Substitutions in a minibinder against a bacterial DUF2000 protein

The target is a bacterial DUF2000 domain-containing protein.

Target sequence: MPDDPLTPPFSTKIAVLVRDDLASWQRLNVTAFLVSGLTAAHPELVGDAYQDADGRKYLSLLGVPILVFEGSAATLRAARSRALLRDLPLAIYTRDMFGTGHDAANRATVATVAGEALDLVGLALHGPKNAVDKILKGSHLHP

Starting binder sequence: SNMTPAEIREQIRELQQIYRELLSDIRSDEREKAQTGSKDRVKQLEERIQISKVLAQRVFNAIQKLRQ

Backbone model:
Amino acid sequence: MPDDPLTPPFSTKIAVLVRDDLASWQRLNVTAFLVSGLTAAHPELVGDAYQDADGRKYLSLLGVPILVFEGSAATLRAARSRALLRDLPLAIYTRDMFGTGHDAANRATVATVAGEALDLVGLALHGPKNAVDKILKGSHLHP
Amino acid sequence: SNMTPAEIREQIRELQQIYRELLSDIRSDEREKAQTGSKDRVKQLEERIQISKVLAQRVFNAIQKLRQ
Repeated sequence: MPDDPLTPPFSTKIAVLVRDDLASWQRLNVTAFLVSGLTAAHPELVGDAYQDADGRKYLSLLGVPILVFEGSAATLRAARSRALLRDLPLAIYTRDMFGTGHDAANRATVATVAGEALDLVGLALHGPKNAVDKILKGSHLHP
Repeated sequence: SNMTPAEIREQIRELQQIYRELLSDIRSDEREKAQTGSKDRVKQLEERIQISKVLAQRVFNAIQKLRQ
């Protein structure tokens, strides 16, 4: 495990931070979409395809742990700022994106709002362990 | 891309908090560096401190830009 004194800690990690006022289905949905953006940005983190005992193959998954946290609106806003200051790529999801039916409309809802004014309901990032921990200050592990 | 005066004040307040956190992190890492006997840990902490200082400067610059 990463905290074992005989085992080196992970050099990087993936974290998802979701807003603590979302319904359960929204948290799940947001997490799934956010991870898709990280996977596209970090294809080297995708593991090998799966194969069952009959030899049937299934799609790969990310090969590293994903930790999910929750926090307030202010916590997400600060996390965005900390990630941007570090030049770390960030996947975001806004409340307005729940109200759209497709990708182009989602993009439009974000493009018309200043970053500091976005009603963030989720964000996700991959980066050095210490940086990710600092970015997520004020959040807590999702129950 | 235009922020209201209220949004600017809120962003400055947030950046000031992040600045204070970075300074606190630097002080904490300096203390640990002074106490550890491990050469590897000293090198790791020196790198962390340098990164924190760069980030603190970036925060300071961002605040200055918003006040213009």

All structures and binding effects described here are computed predictions, and none has been measured.

1. What does Q11Y do in the binder's first helix? It is expected to enhance affinity, and the variant becomes the current lead. Glutamine and tyrosine both rest against the target's E116, while the binder's E14 loses a hydrogen bond to the backbone of target A78. No new contact accounts for the gain, though the broad aromatic ring may cover E116 better than glutamine does.

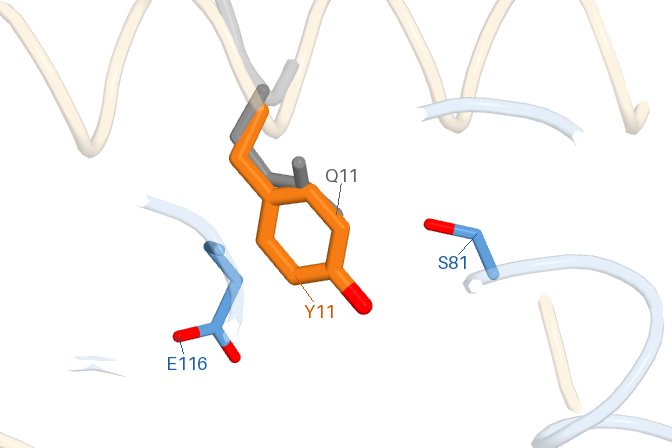
Q11Y near target S81 and E116, with the old side chain in gray, the new one in orange and target residues in blue. The close-ups each come from a single predicted structure, whose polar contacts are dashed; some don't hold up in repeat predictions, and the text doesn't count them.

2. How does L55F, in the second helix, compare with the current lead? Predicted affinity is far lower, so leucine stays. L55 lies against the target's L85 and R86, whereas the phenylalanine variant cannot be placed on the target with confidence. Both side chains are hydrophobic, which suggests a problem of shape: a rigid ring may not fit where the smaller, branched leucine does.

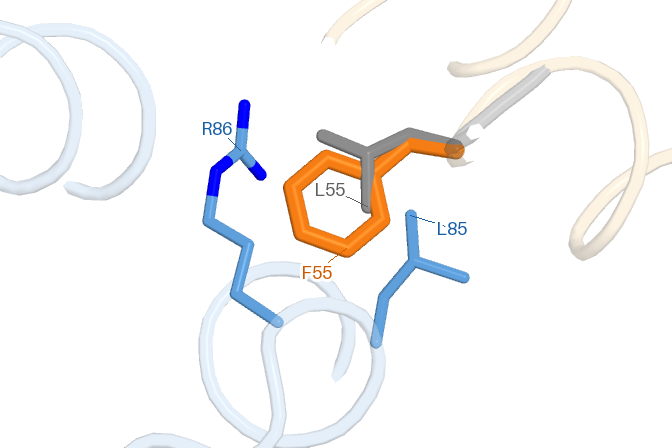
L55F with target L85 and R86, the variant laid onto the earlier design's pose.

3. What happens when E14L replaces an acid in the first helix with a hydrophobic side chain? Predicted affinity is about the same, and the substitution is not kept. The glutamate sits against target R77 and A78 and forms a hydrogen bond with S81. Leucine retains the packing but cannot make that bond, so either the bond contributes little or the added nonpolar surface makes up for it.

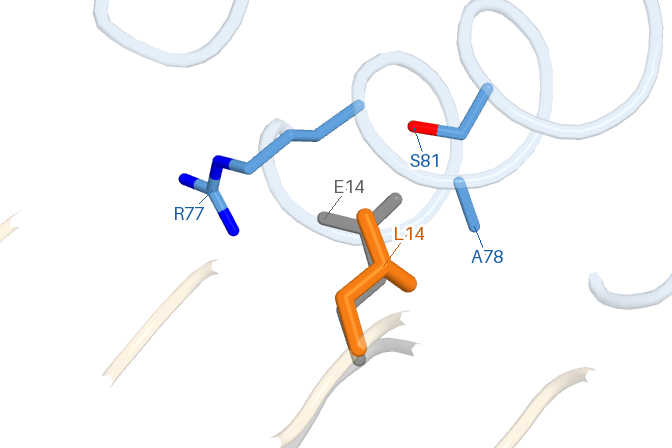
E14L beside target R77, A78 and S81.

4. Does L22M, also in the first helix, make a difference? The variant underperforms in silico and is dropped. L22 only grazes the target's R86, but with methionine the binder adopts another pose, in which M22 meets target A104, A105 and A108. Leucine may help maintain the binder's shape at the original site, although its faint contact does not explain the shift.

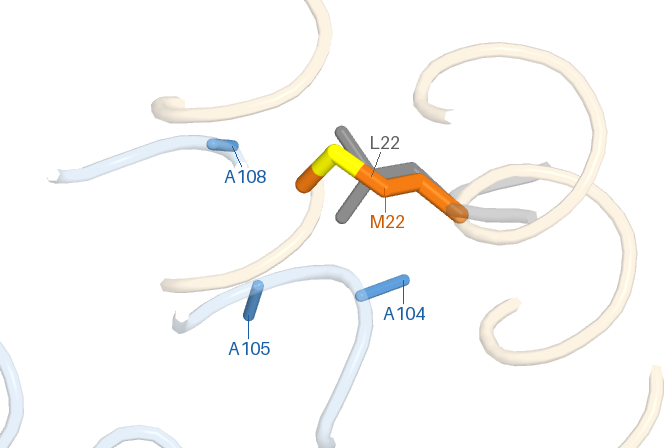
L22M with target A104, A105 and A108, the old binder laid onto the variant's pose.

5. What comes of placing proline in the second helix with L55P? The result is a predicted loss, and the current lead stands. Leucine's packing against target L85 and R86 gives way to a complex with no reliable arrangement. Proline lacks the backbone amide hydrogen that a helix uses for hydrogen bonding, so it probably distorts the helix as well as removing those contacts.

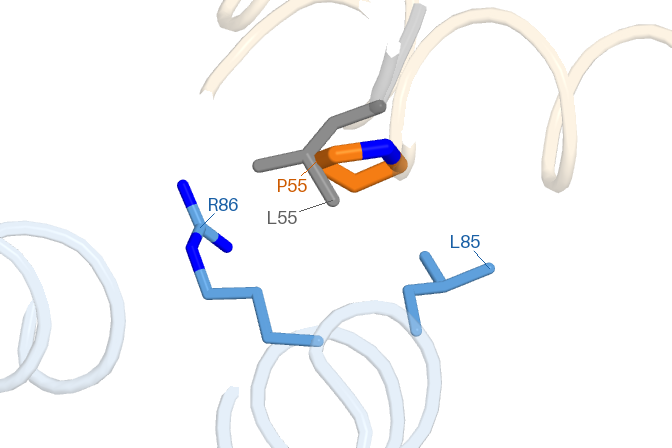
L55P beside target L85 and R86.

6. How does tyrosine fare at the same position, as L55Y? By the model, this variant is far less likely to bind, and it is set aside. Once more the binder has no dependable placement to compare with leucine's fit against target L85 and R86. Together with L55F, this suggests that the spot has too little room for an aromatic ring, with or without a hydroxyl group.

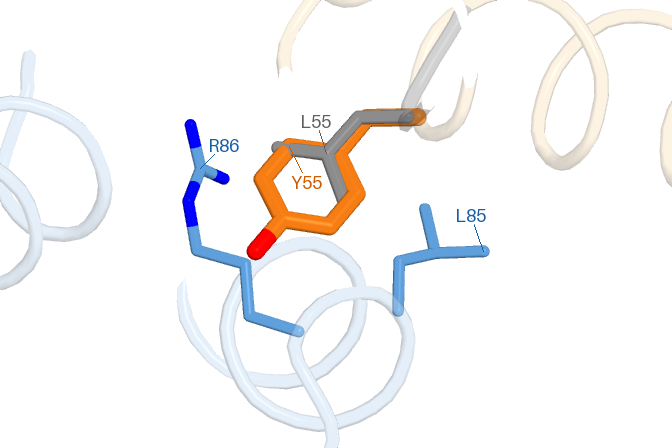
L55Y beside target L85 and R86.

7. What is the effect of R48W in the second helix? It brings a predicted gain and joins Q11Y in the current lead. The arginine lies against target N130, but it also holds a positive charge close to the target's K134. Tryptophan preserves the N130 contact and is neutral, so relief of charge repulsion is a plausible reason.

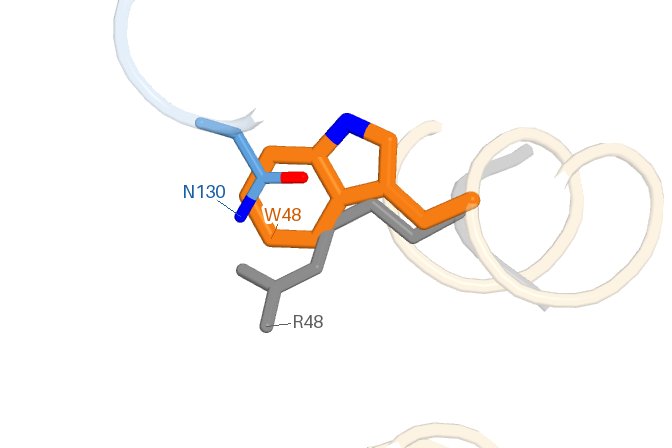
R48W next to target N130.

8. Does D29L, in the first helix, matter? It is expected to reduce affinity sharply, so aspartate is retained. D29 has no lasting contact with the target, yet the leucine variant takes a different pose, with L29 just brushing target H102. Direct contacts do not explain so large an effect. Exchanging a charge for a hydrophobic group may alter the binder's surface enough to favor another orientation.

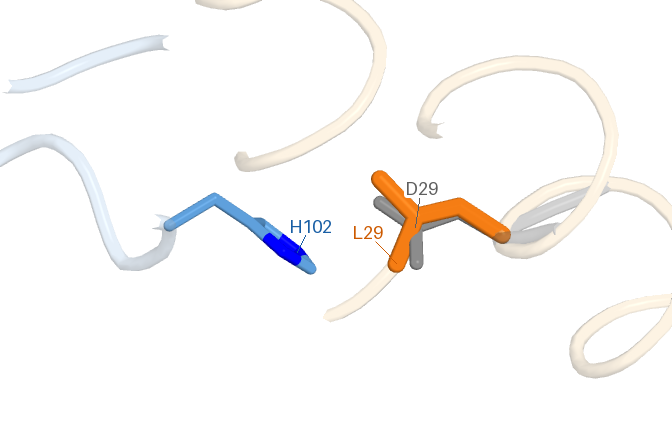
D29L with target H102, the old binder laid onto the variant's pose.

9. What if L55A shortens the leucine to a methyl group? Predicted affinity is lower, and the current lead is unchanged. Alanine still reaches target L85 but no longer R86. Elsewhere, binder I51 now leans on target R86, binder D25 gains a salt bridge to R86 and loses one to K137, and binder E14 trades its hydrogen bond with target S81 for a salt bridge with R77. These adjustments apparently do not make up for the missing leucine in this design.

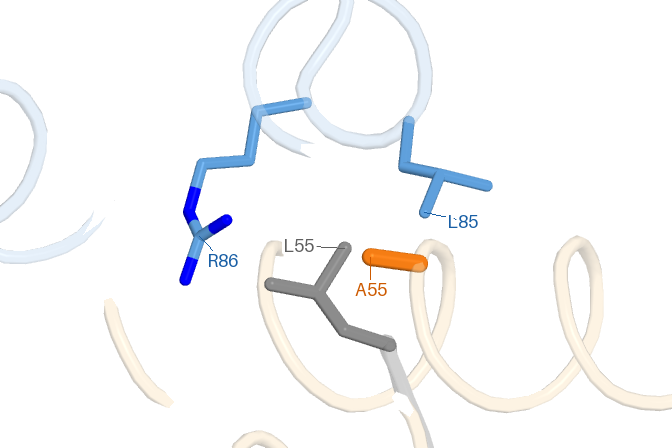
L55A beside target L85 and R86.

10. How does the polar substitution L55Q compare? It underperforms in silico and is not carried forward. In place of leucine's contacts with target L85 and R86, glutamine meets target A108 and T109 in a changed pose. An amide is probably a poorer partner for L85 and the hydrocarbon stem of R86.

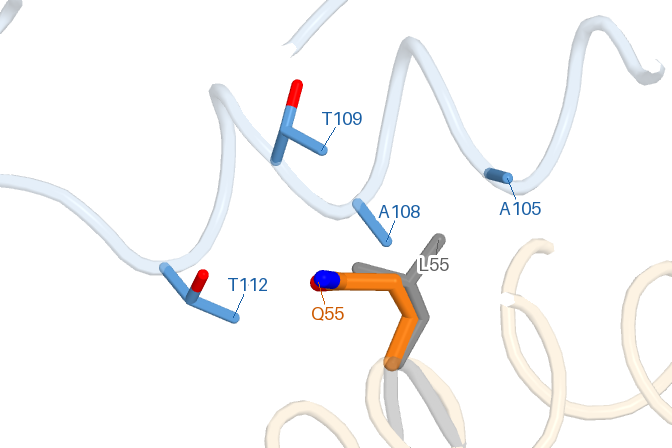
L55Q with target A105, A108, T109 and T112, the old binder laid onto the variant's pose.

11. What does W48Q do to the current lead? The computed outcome is essentially unchanged, and tryptophan stays. W48 rests on target N130, which glutamine only skims. Since so much packing can go at no clear cost, the earlier benefit of R48W seems to come more from removing the positive charge than from adding a large ring.

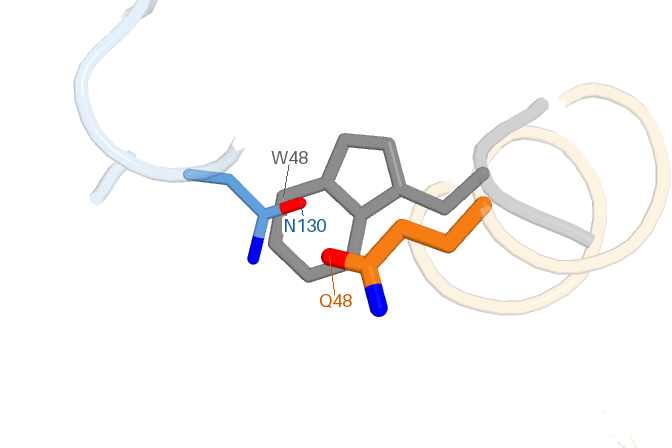
W48Q next to target N130.

12. And what about lysine there, with W48K? This is a large predicted loss, and the variant is discarded. Lysine makes only a glancing contact with target N130, and the binder's D25 loses its salt bridge to target K137. Glutamine gives up similar packing without penalty, so charge is the likelier cause. Like arginine, lysine would put a positive group near the target's K134.

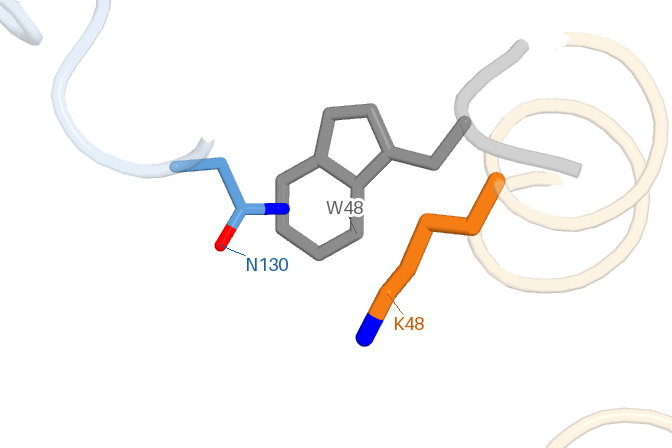
W48K next to target N130.

13. How does the pair Y11H/W48Q behave? The variant is far less likely to bind, by the model, and neither substitution is kept. In the current lead, Y11 contacts target E116 and W48 contacts target N130, but the variant's position on the target is uncertain. W48Q alone makes little difference, which points to Y11H or to the combination. The smaller, more polar histidine may replace tyrosine's packing poorly, though it is not tested alone.

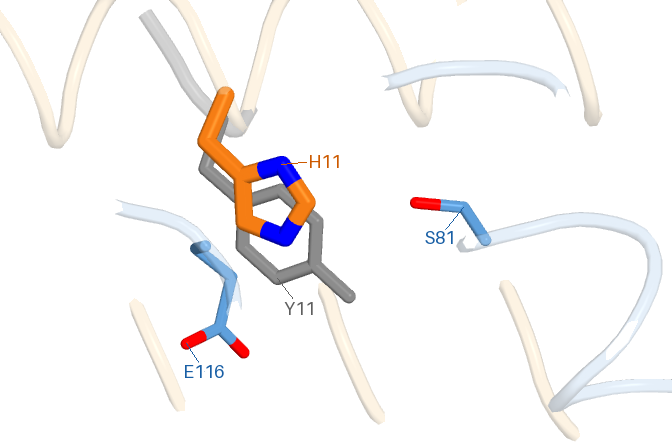
Y11H near target S81 and E116.

14. What follows from V59A in the second helix? It outperforms the current lead in silico and is carried forward with Q11Y/R48W. Alanine touches target L85 just as valine does, and the binder's E14 regains its hydrogen bond to the backbone of target A78. The smaller side chain may let the binder settle more snugly, and alanine also generally suits a helix better than the beta-branched valine.

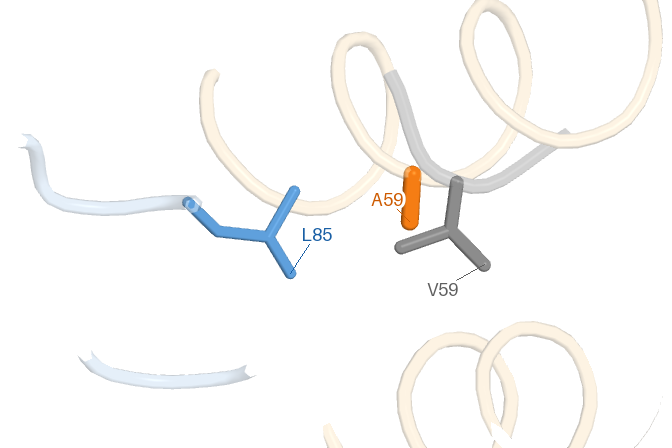
V59A next to target L85.

15. How does the binder respond to D25Y in the first helix? Predicted affinity is much lower, so D25 remains. The aspartate lies against the target's K134 and forms a salt bridge with it. In the variant's altered pose, tyrosine instead contacts target H102 and A104 and hydrogen-bonds to the A104 backbone. The acid probably helps hold the binder at this positively charged patch, a role that a bulky neutral ring would fill poorly.

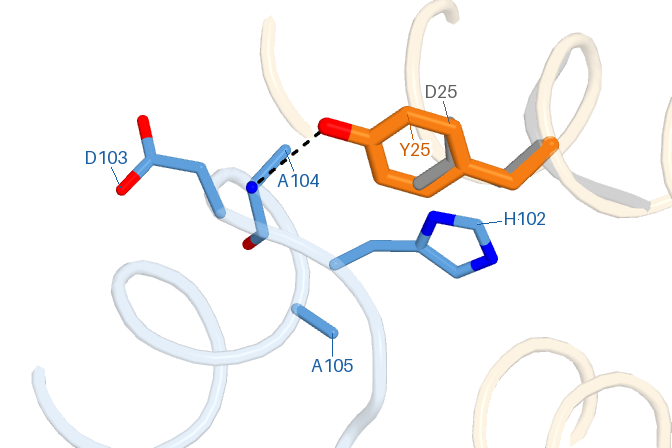
D25Y with target H102, D103, A104 and A105, the old binder laid onto the variant's pose.

16. What does E14L do now that the current lead carries R48W/V59A as well? Again there is no clear predicted change, and glutamate stays. Leucine keeps the contacts with target R77 and A78 but gives up the hydrogen bonds to S81 and the A78 backbone, while binder I18 comes into contact with target S81. Nonpolar packing seems able to stand in for hydrogen bonding here.

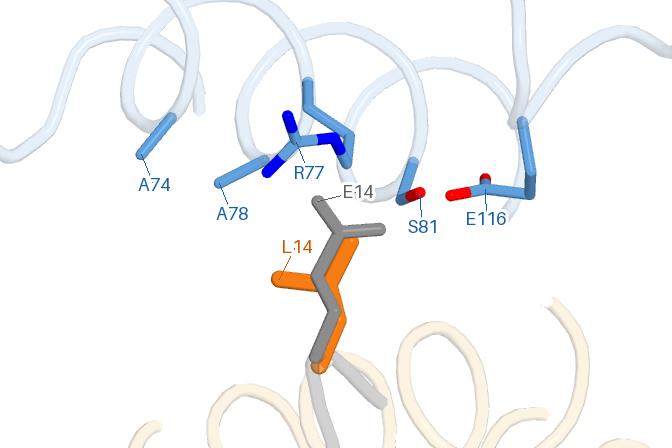
E14L among target A74, R77, A78, S81 and E116.

17. What is the result of I51E/L55A, both in the second helix? The pair is expected to enhance affinity, and the variant becomes the current lead. I51 has no consistent target contact, whereas E51 lightly touches target R86 and N130. A55 keeps the contact with target L85 but not R86, and binder R58 loses its salt bridge to target D87. An acid near R86 could offer favorable electrostatics, with alanine leaving it room. However, I51E is not tested alone, and L55A alone is a predicted loss in a design that still has V59, so neither substitution can take the credit.

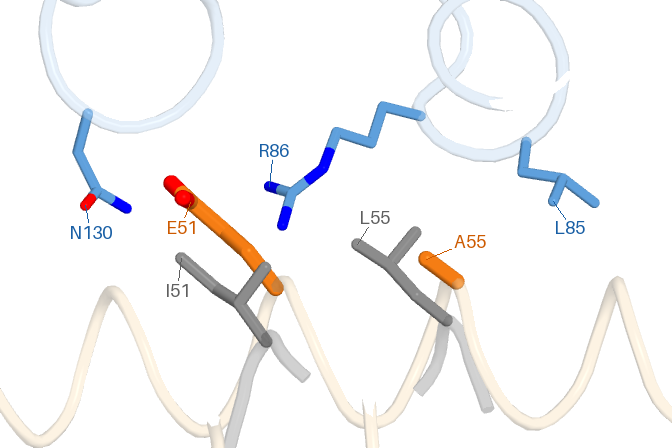
I51E/L55A with target L85, R86 and N130.

The best design overall carries Q11Y/R48W/I51E/L55A/V59A. Its predicted affinity is far higher than that of the starting binder, and its interface is modelled with confidence.

Final binder sequence: SNMTPAEIREYIRELQQIYRELLSDIRSDEREKAQTGSKDRVKQLEEWIQESKVAAQRAFNAIQKLRQ

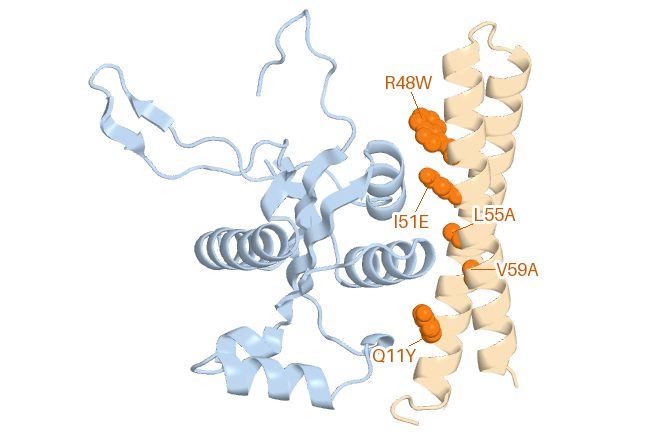
The whole final complex, with the target in pale blue, the binder in pale orange and the side chains that differ from the start as orange spheres.

Against this target, the predictions favor a binder that combines compact packing with acids facing the target's basic residues. On the first-helix side, binder Y11 and the loop residue M3 cover target E116, with tyrosine preferred to glutamine at position 11. Binder position 14 lies against target R77 and A78 and accepts either glutamate or leucine. Binder I18 and E21 meet target R82 through packing and a salt bridge, though neither is varied. Binder position 25 favors aspartate over tyrosine beside target K134 and K137.

On the second helix, the predictions favor a neutral side chain at position 48, tryptophan or glutamine, near target N130. Binder positions 55, 58 and 59 gather around target L85, with R58 hydrogen-bonding to its backbone and alanine preferred to valine at 59. Leucine at 55 does better than every single substitution tried there, but alanine is part of the best design, alongside E51 and A59.

The predictions disfavor a positive charge at binder position 48, aromatic rings, proline or glutamine at 55, and the pair Y11H/W48Q. They also argue for keeping the binder's L22 and D29, which have little or no contact with the target but whose tested replacements change the pose and lower predicted affinity.